# Nanobody design review: a Bacillus minor capsid protein

The target is a minor capsid protein from Bacillus.

Target sequence: MIKFKVKAEMKGADKKLSKYHQAAQPIFSSEVLKDSNYYAPQHTGNLIASSQRSSDFERGKLVWDTEYAQRLYYNPQYNFSKDKNPNARGLWFEAAKSSFSGRWKKTLEALKKRYI

Starting nanobody, numbered sequentially along the chain: QVQLVESGGGSVQAGGSLRLSCAASGYNILSFYIGWFRQAPGKEREGVAALYLVTGEPYYADSVKGRFTVSLDNAKNTVYLQMNSLKPEDTALYYCAAVQYPGPDPLSPSGYTYWGQGTQVTVSA

Here is the predicted structure of the unmutated complex.
């Protein structure tokens, strides 16, 4: 099992900011999960499926809940099959952050504009 | 509940253009992905283009890059697929589809929840 927290929250207790967080958090969490799974190992698809079933998008909690998730994540030197996912690797959340953090910032800016 | 209505299909000669429309409605629809998919007789449904309605980021299949453009009219909640330089192999039934929480590939049909009825595009040689 491996877990990450991702936050769309802004500081402050304003009523507008609470409404923003409630609307934006699940959208942002889903995008980060999709982008992380762009790099996630895919043999049977069980690792990726576990993340869709076990994550709590409203709380920003991303979870890959297979028994082997931690081993695959922290051993990027493994030979990962490219048959189902040519981008498959370890450290898939960190890879997504490296590749997509700019786009994630654009998403947060668009959500602020829409809901604030 | 999301509803999708396609329109704009028709017949055209090779090299011609068509614009498909996908009128979308539903709670939080502007936070969705909307994708265009096509299915020719005897073939599997395949992704053509998709648009992330939060940011406007587009996705295209390699076979249509440079010829097709996906866009959004925010005021009408309508996604367009502009198809230029059409080829006979573009002949298919075209569907729009929507999902709020997609899988890792926005062009994968299996990641989409809501589907329109389809509009036929026929390109003659």
């Amino acid at each position: 099992m491996i877990k990450f927290k991702v936050k769309a929250e802004m500081k402050g207790a304003d009523k507008k900011l609470s409404k923003y967080h409630q609307a934006a958090q699940p959208i942002f969490s889903s995008e980060v999960l999709k982008d992380s799974n762009y790099y996630a190992p895919q043999h049977t698809g069980n690792l990726i499926a576990s993340s869709q079933r076990s994550s709590d998008f409203e709380r920003g909690k991303l979870v890959w809940d297979t028994e082997y998730a931690q081993r695959l994540y922290y051993n990027p030197q493994y030979n990962f099959s490219k048959d189902k996912n040519p981008n498959a690797r370890g450290l898939w959340f960190e890879a997504a952050k490296s590749s997509f953090s700019g786009r994630w910032k654009k998403t947060l800016e668009a959500l602020k504009k829409r809901y604030i | 509940q999301v509803q999708l209505v396609e329109s704009g299909g028709g017949s055209v000669q090779a090299g011609g253009s068509l614009r498909l429309s996908c009128a979308a409605s539903g709670y939080n629809i502007l936070s969705f992905y909307i994708g265009w998919f096509r299915q020719a007789p005897g073939k599997e449904r395949e992704g053509v283009a998709a648009l992330y309605l939060v940011t406007g980021e587009p996705y295209y299949a390699d076979s249509v890059k440079g010829r097709f453009t996906v866009s959004l009219d925010n005021a009408k909640n309508t996604v367009y697929l502009q198809m230029n330089s059409l080829k006979p192999e573009d002949t298919a039934l075209y569907y729009c589809a929507a999902v709020q929480y997609p899988g890792p590939d926005p062009l994968s049909p299996s990641g989409y929840t809501y589907w329109g009825q389809g509009t036929q595009v026929t390109v003659s040689a």

Every structure here is a prediction, and every effect on binding is computed from those models rather than measured.

Mutant 1. The binder takes phenylalanine in place of Tyr33, arginine in place of Tyr52 and serine in place of Leu53. The old residues respectively rest against target Lys34, hydrogen-bond to target Glu31 and make a backbone hydrogen bond to target Arg114. Predicted affinity turns out far lower than for the starting baseline. No reliable complex emerges, so no single mutation can be blamed.

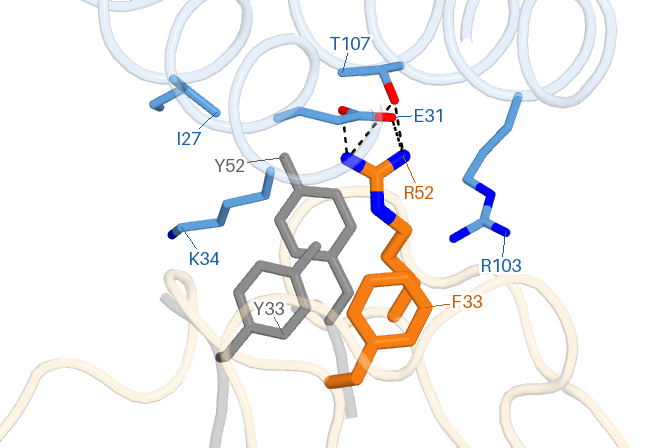
Arg52 and Phe33 mutations near target Glu31 and Lys34, with old side chains gray, new ones orange and target residues blue. In every panel, a dashed line is a polar contact in that particular model; a bond that most other predictions lack is treated as absent in the text.

Mutant 2. Tyrosine goes in place of Leu30, histidine in place of Tyr33 and glutamine in place of Tyr59. Leu30's backbone bonds to target Arg114, Tyr33 meets target Lys34, and Tyr59 grazes target Lys34 and Arg103. With these mutations, the binder likely ranks below the baseline. Its placement is uncertain, leaving the loss unexplained.

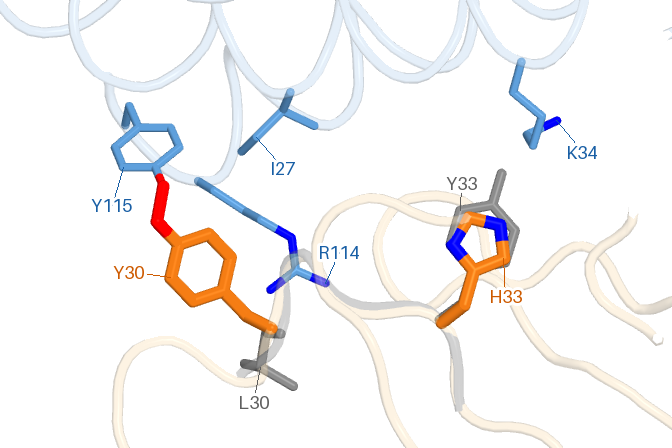
Tyr30 and His33 mutations near target Ile27, Lys34 and Arg114.

Mutant 3. Asparagine goes in place of Phe32, phenylalanine in place of Tyr52 and asparagine in place of Asp105. Of the old residues, only Tyr52 steadily engages the target, through packing and a hydrogen bond at Glu31. The combination is worth a look because it improves predicted binding, and it becomes the baseline. Phe52 lies against target Glu31 and Thr107, Asn32 meets target Ile27, and Asn105 makes no lasting contact. Binder Tyr33 now packs against and hydrogen-bonds to target Glu31, perhaps replacing the lost hydroxyl. Binder Tyr59 gains a hydrogen bond to target Lys34, while binder Leu30 and Ser31 lose their contacts.

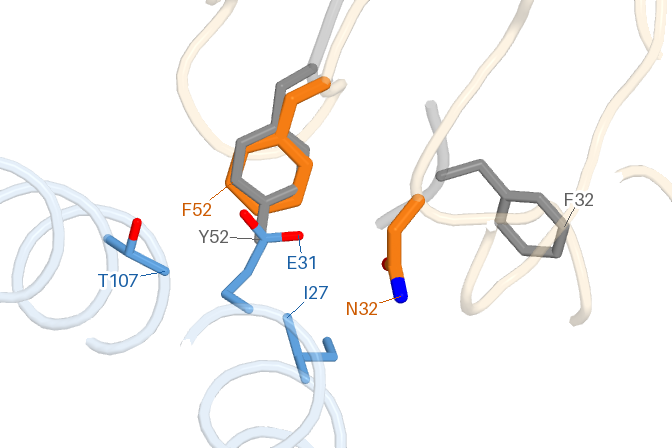
Phe52 and Asn32 mutations near target Ile27, Glu31 and Thr107.

Mutant 4. This has lysine in place of Phe52, tyrosine in place of Glu57 and asparagine in place of Tyr101. Phe52 touches target Glu31 and Thr107, Glu57 forms a salt bridge with target Arg103, and Tyr101 covers target Pro26, Ser30 and Phe57. Computed affinity turns out far lower. The complex is unresolved, plausibly because two packing rings and a charge pair disappear together.

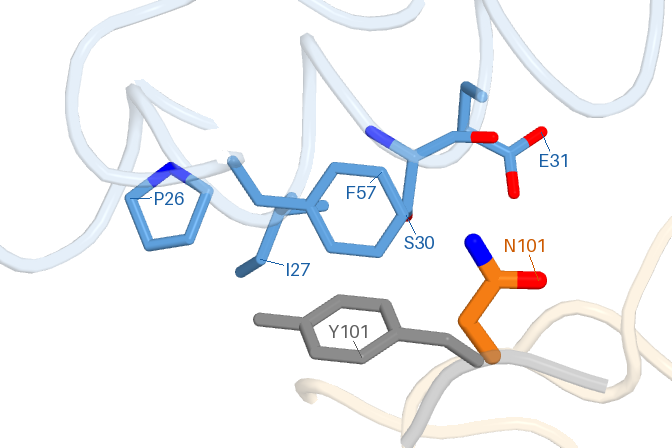
The Asn101 mutation, overlaid on the baseline pose, near target Pro26, Ser30 and Phe57.

Mutant 5. Arginine goes in place of Tyr33, which hydrogen-bonds to target Glu31 and lies against target Glu31 and Lys34. The binder likely ranks far below the baseline. No dependable pose is found. Arginine could in principle pair with the glutamate, but it may miss the ring's packing and be repelled by nearby target Lys34 and Arg103.

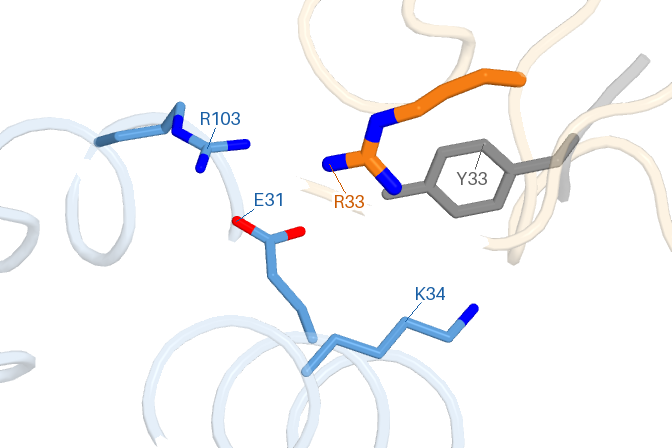
The Arg33 mutation near target Glu31, Lys34 and Arg103.

Mutant 6. Tyrosine returns in place of Phe52, which contacts target Glu31 and Thr107. The reversal is informative because it impairs predicted binding. Tyr52 regains its hydrogen bond to target Glu31, but binder Tyr33 loses its hold on that glutamate and binder Tyr59 its bond to target Lys34. The two tyrosines seem to compete for one partner, so an added hydroxyl can cost more than it brings.

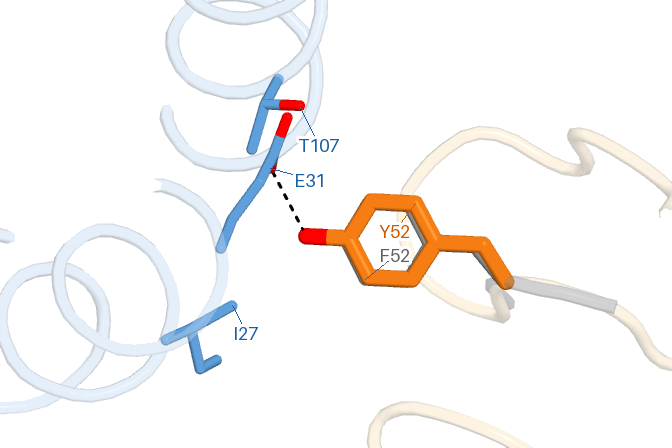
The Tyr52 mutation near target Ile27, Glu31 and Thr107.

Mutant 7. Isoleucine goes in place of Val54, which sits against target Leu111. Predicted affinity turns out higher, making this the baseline. Ile54 keeps that contact and also reaches target Ile27, suggesting that the extra carbon fills hydrophobic space between two target helices. The gain comes although binder Asn32 loosens from target Ile27, and target Lys34 loses its bond to binder Tyr59 and its packing with binder Pro106.

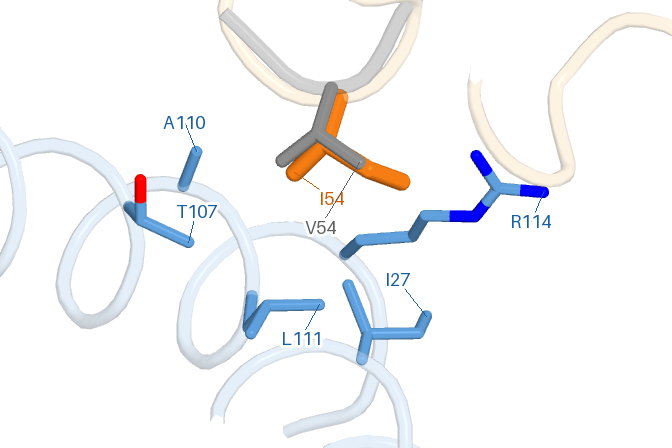
The Ile54 mutation near target Ile27, Leu111 and Arg114.

Mutant 8. This has phenylalanine in place of Asn32, arginine in place of Phe52 and valine in place of Ile54. All three old residues touch target Ile27, Asn32 only faintly; Phe52 also meets target Glu31 and Thr107, and Ile54 target Leu111. The binder likely ranks far below the baseline. It docks unconvincingly, perhaps because a charge enters a site suited to a nonpolar ring.

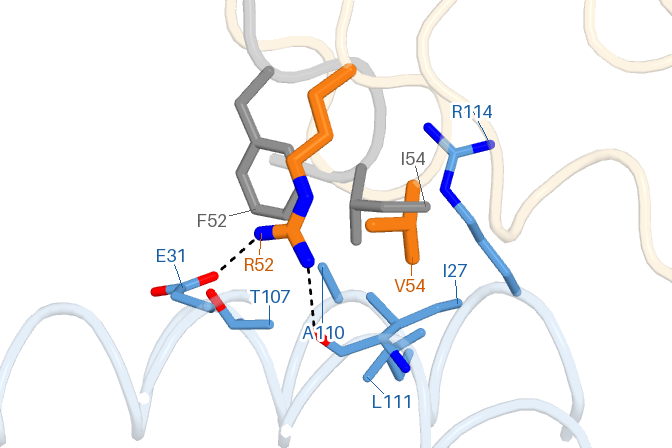
Val54 and Arg52 mutations near target Ile27, Glu31 and Leu111.

Mutant 9. Methionine goes in place of Phe52, valine in place of Ile54 and proline in place of Thr55. Together the old CDR2 residues cover target Ile27, Glu31, Thr107 and Leu111. The set is notable because it greatly impairs modelled binding. No trustworthy pose results; proline may distort the loop while the other mutations reduce its packing.

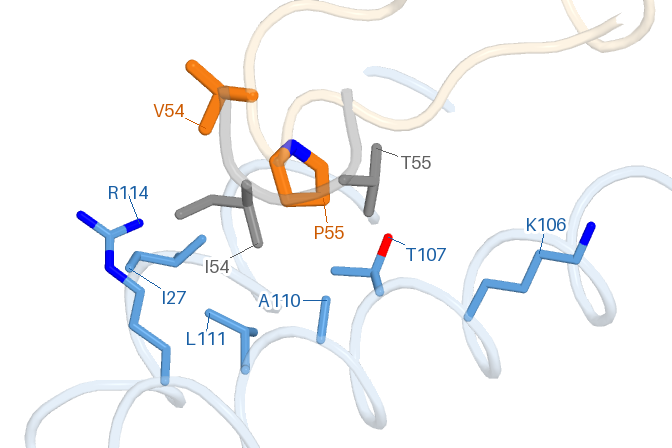
Val54 and Pro55 mutations near target Ile27, Thr107 and Leu111.

Mutant 10. CDR1 takes aspartate in place of Asn28, alanine in place of Ser31 and aspartate in place of Asn32. Asn32 brushes target Ile27, and the others have no stable contact. Expected affinity turns out far lower. The binding geometry is uncertain, though a carboxylate beside that hydrophobic isoleucine could be costly.

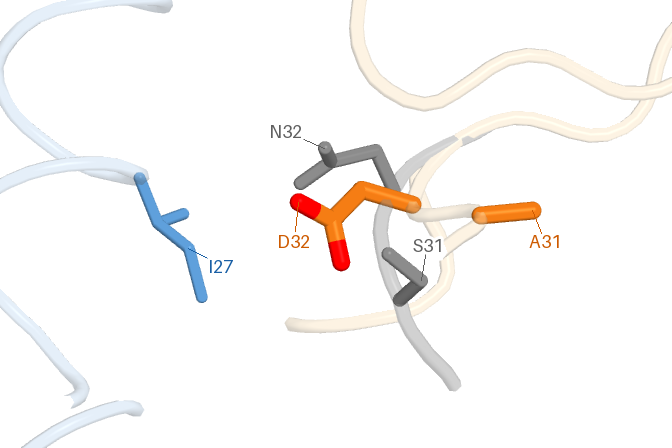
Asp32 and Ala31 mutations, overlaid on the baseline pose, near target Ile27.

Mutant 11. Threonine goes in place of Phe52, valine in place of Thr55 and glycine in place of Pro102. Phe52 spans target Ile27, Glu31 and Thr107, Thr55 shares the last, and Pro102 skims target Ser30, Lys34 and Gln52. The binder likely ranks far below the baseline. It finds no settled position, possibly through losing the ring and loosening CDR3.

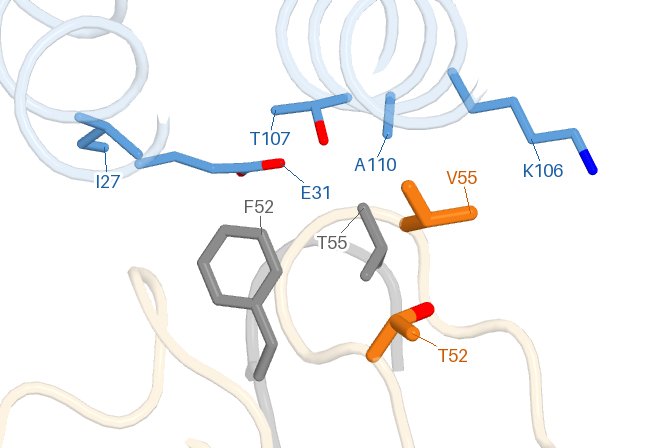
Val55 and Thr52 mutations near target Ile27, Glu31 and Thr107.

Mutant 12. Alanine goes in place of Ser108, a CDR3 residue without a persistent target contact. The mutation deserves attention because it sharply impairs predicted binding. The complex cannot be modelled reliably, and the contacts do not explain why. The serine hydroxyl might support the loop's own shape.

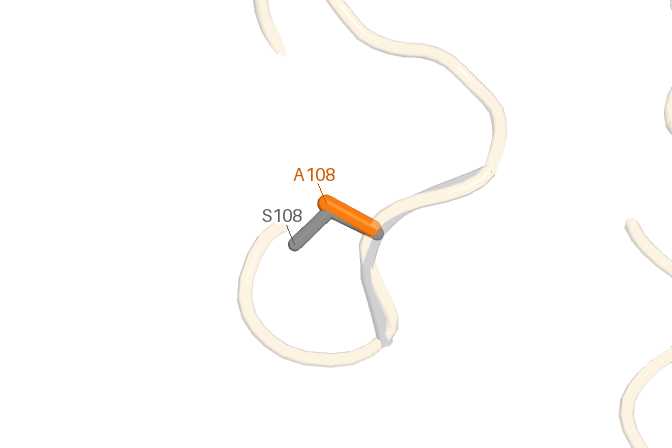
The Ala108 mutation, overlaid on the baseline pose, with no target residue close enough to draw.

Mutant 13. This has valine in place of both Leu30 and Phe52, and arginine in place of Pro104. Leu30 has no steady partner, Phe52 touches target Ile27, Glu31 and Thr107, and Pro104 target Asn37 and Ile48. Predicted affinity turns out far lower. In a shifted pose, Arg104 hydrogen-bonds to the target's Gln42 and Asn37 backbone, while Val52 only grazes target Glu31 and Val30 stays unengaged. Binder Asn32 and Ile54 gain contacts, but binder Tyr33, Glu57 and Tyr101 lose packing. The new bonds apparently cannot repay the disruption at the centre.

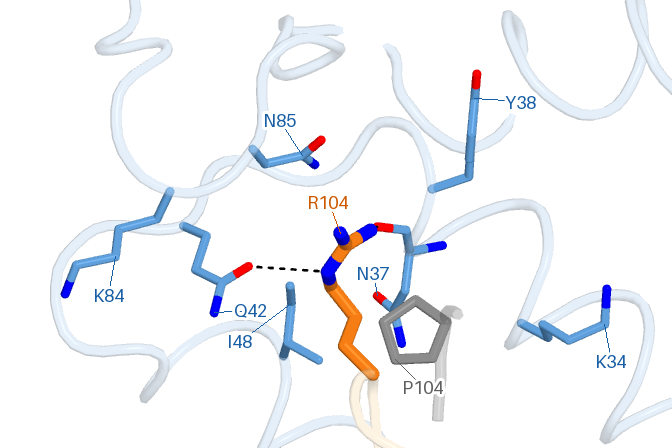
The Arg104 mutation near target Asn37, Gln42, Ile48 and Asn85.

Mutant 14. Arginine goes in place of Phe52, valine in place of Ile54 and glycine in place of Ser108. The first two positions cover target Ile27, Glu31, Thr107 and Leu111; the third has no regular contact. The binder likely ranks far below the baseline. Its pose is unresolved, and any of the three could contribute, since each position is sensitive when mutated alone.

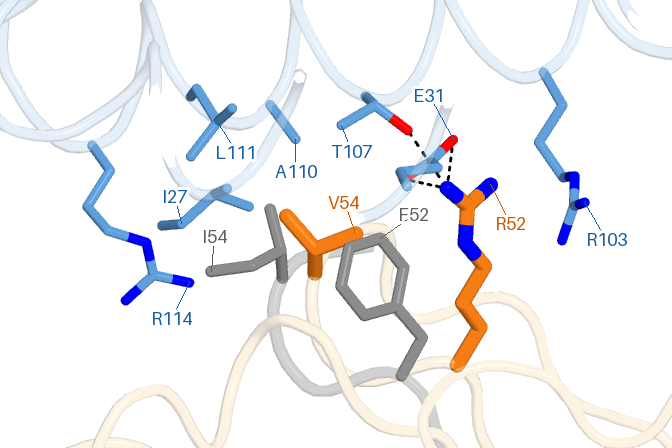
Val54 and Arg52 mutations near target Ile27, Glu31, Thr107 and Leu111.

Mutant 15. Glycine goes in place of Ile29, proline in place of Ser31 and valine in place of Pro106. The two CDR1 residues lack steady contacts, while Pro106 just reaches target Lys34. The trio is worth a look because it improves computed binding, and it becomes the baseline. Val106 and binder Pro102 now both press against target Lys34, and binder Asn32 regains its packing with target Ile27. Valine may suit the lysine's hydrocarbon stem, though Gly29 and Pro31, still unengaged, could help by reshaping CDR1.

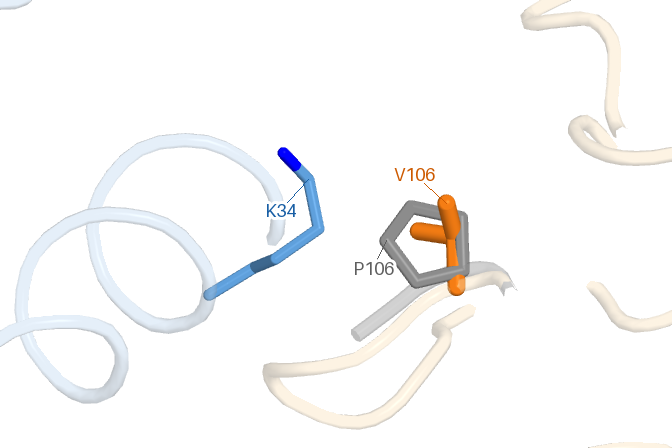
The Val106 mutation near target Lys34.

Mutant 16. This has lysine in place of Tyr33, threonine in place of Tyr59 and arginine in place of Pro104. Tyr33 bonds to target Glu31, Tyr59 brushes target Lys34 and Arg103, and Pro104 rests on target Asn37 and Ile48. Modelled affinity turns out far lower. No credible complex forms; the lost ring at 33 and added positive charge near target Lys34 are possible causes.

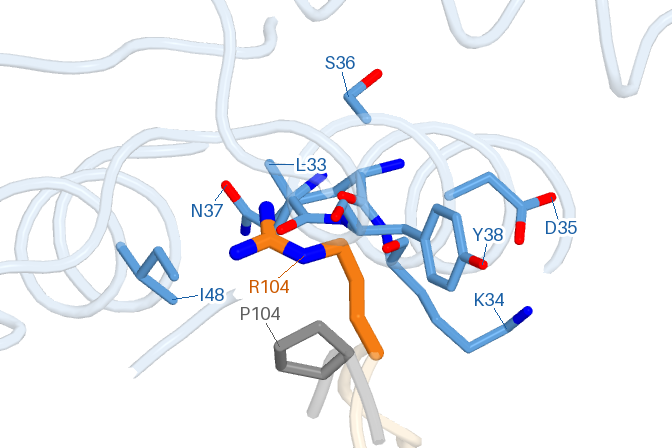
The Arg104 mutation, overlaid on the baseline pose, near target Lys34, Asn37 and Ile48.

Mutant 17. Tryptophan goes in place of Tyr59, which lightly contacts target Lys34 and Arg103. The binder likely ranks alongside the baseline, which keeps its tyrosine. Trp59 touches the same pair just as lightly, suggesting that a larger ring finds nothing more to grip at this edge.

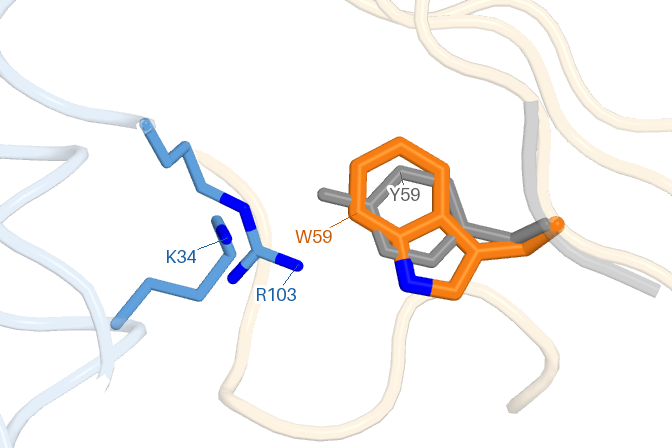
The Trp59 mutation near target Lys34 and Arg103.

Mutant 18. Phenylalanine goes in place of both Tyr33 and Pro104, and aspartate in place of Glu57. Tyr33 bonds to target Glu31, Pro104 meets target Asn37 and Ile48, and Glu57 pairs with target Arg103. The set is instructive because it greatly impairs predicted binding. Phe33 lies against target Lys34 instead, Asp57 switches its salt bridge to target Lys106, and Phe104 keeps the proline's partners. Binder Thr55 gains packing with target Lys106, while binder Pro102 leaves target Lys34. The missing hydroxyl and shorter acid are plausible causes, but neither is tested alone.

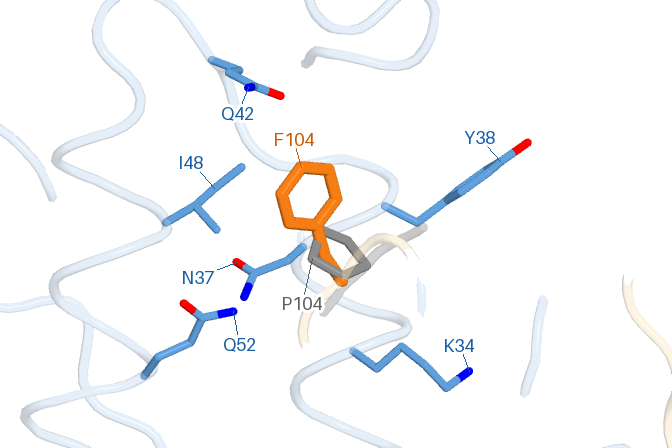
The Phe104 mutation near target Asn37, Tyr38 and Ile48.

The best design is mutant 15, which has a confidently modelled interface and is predicted to bind far better than the start. It carries Asn32, Phe52 and Asn105 from mutant 3, Ile54 from mutant 7, and its own Gly29, Pro31 and Val106.

Final sequence: QVQLVESGGGSVQAGGSLRLSCAASGYNGLPNYIGWFRQAPGKEREGVAALFLITGEPYYADSVKGRFTVSLDNAKNTVYLQMNSLKPEDTALYYCAAVQYPGPNVLSPSGYTYWGQGTQVTVSA

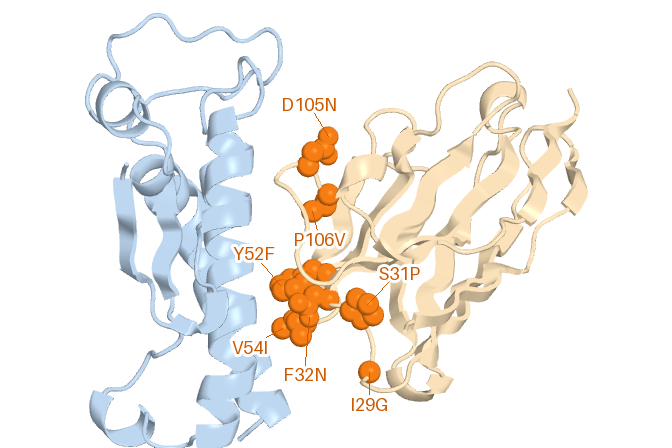
The final complex, with the target pale blue, the binder pale orange and side chains that differ from the start as orange spheres.

The predictions favor a binder that packs nonpolar side chains against the target's helices and gives target Glu31 one well-placed hydroxyl. Single mutations support tyrosine at binder position 33 to supply that bond, phenylalanine at 52 to pack without competing, and isoleucine at 54 to span target Ile27 and Leu111.

With less direct evidence, they favor keeping binder Glu57 paired with target Arg103, Thr55 against target Thr107, and the Leu53 backbone bonded to target Arg114. In CDR3, the preferred models place the Tyr101 ring over target Pro26, Ser30 and Phe57, compact Pro102 and Val106 against target Lys34, and Pro104 against target Asn37 and Ile48. Binder position 59 accepts either tyrosine or tryptophan.

The predictions disfavor arginine at binder position 33, a hydroxyl on the ring at 52, and loss of Ser108 despite its lack of contacts. Positive or small residues at 52, bulky ones at 104 and added acids in CDR1 also look best avoided, although each appears only alongside other mutations.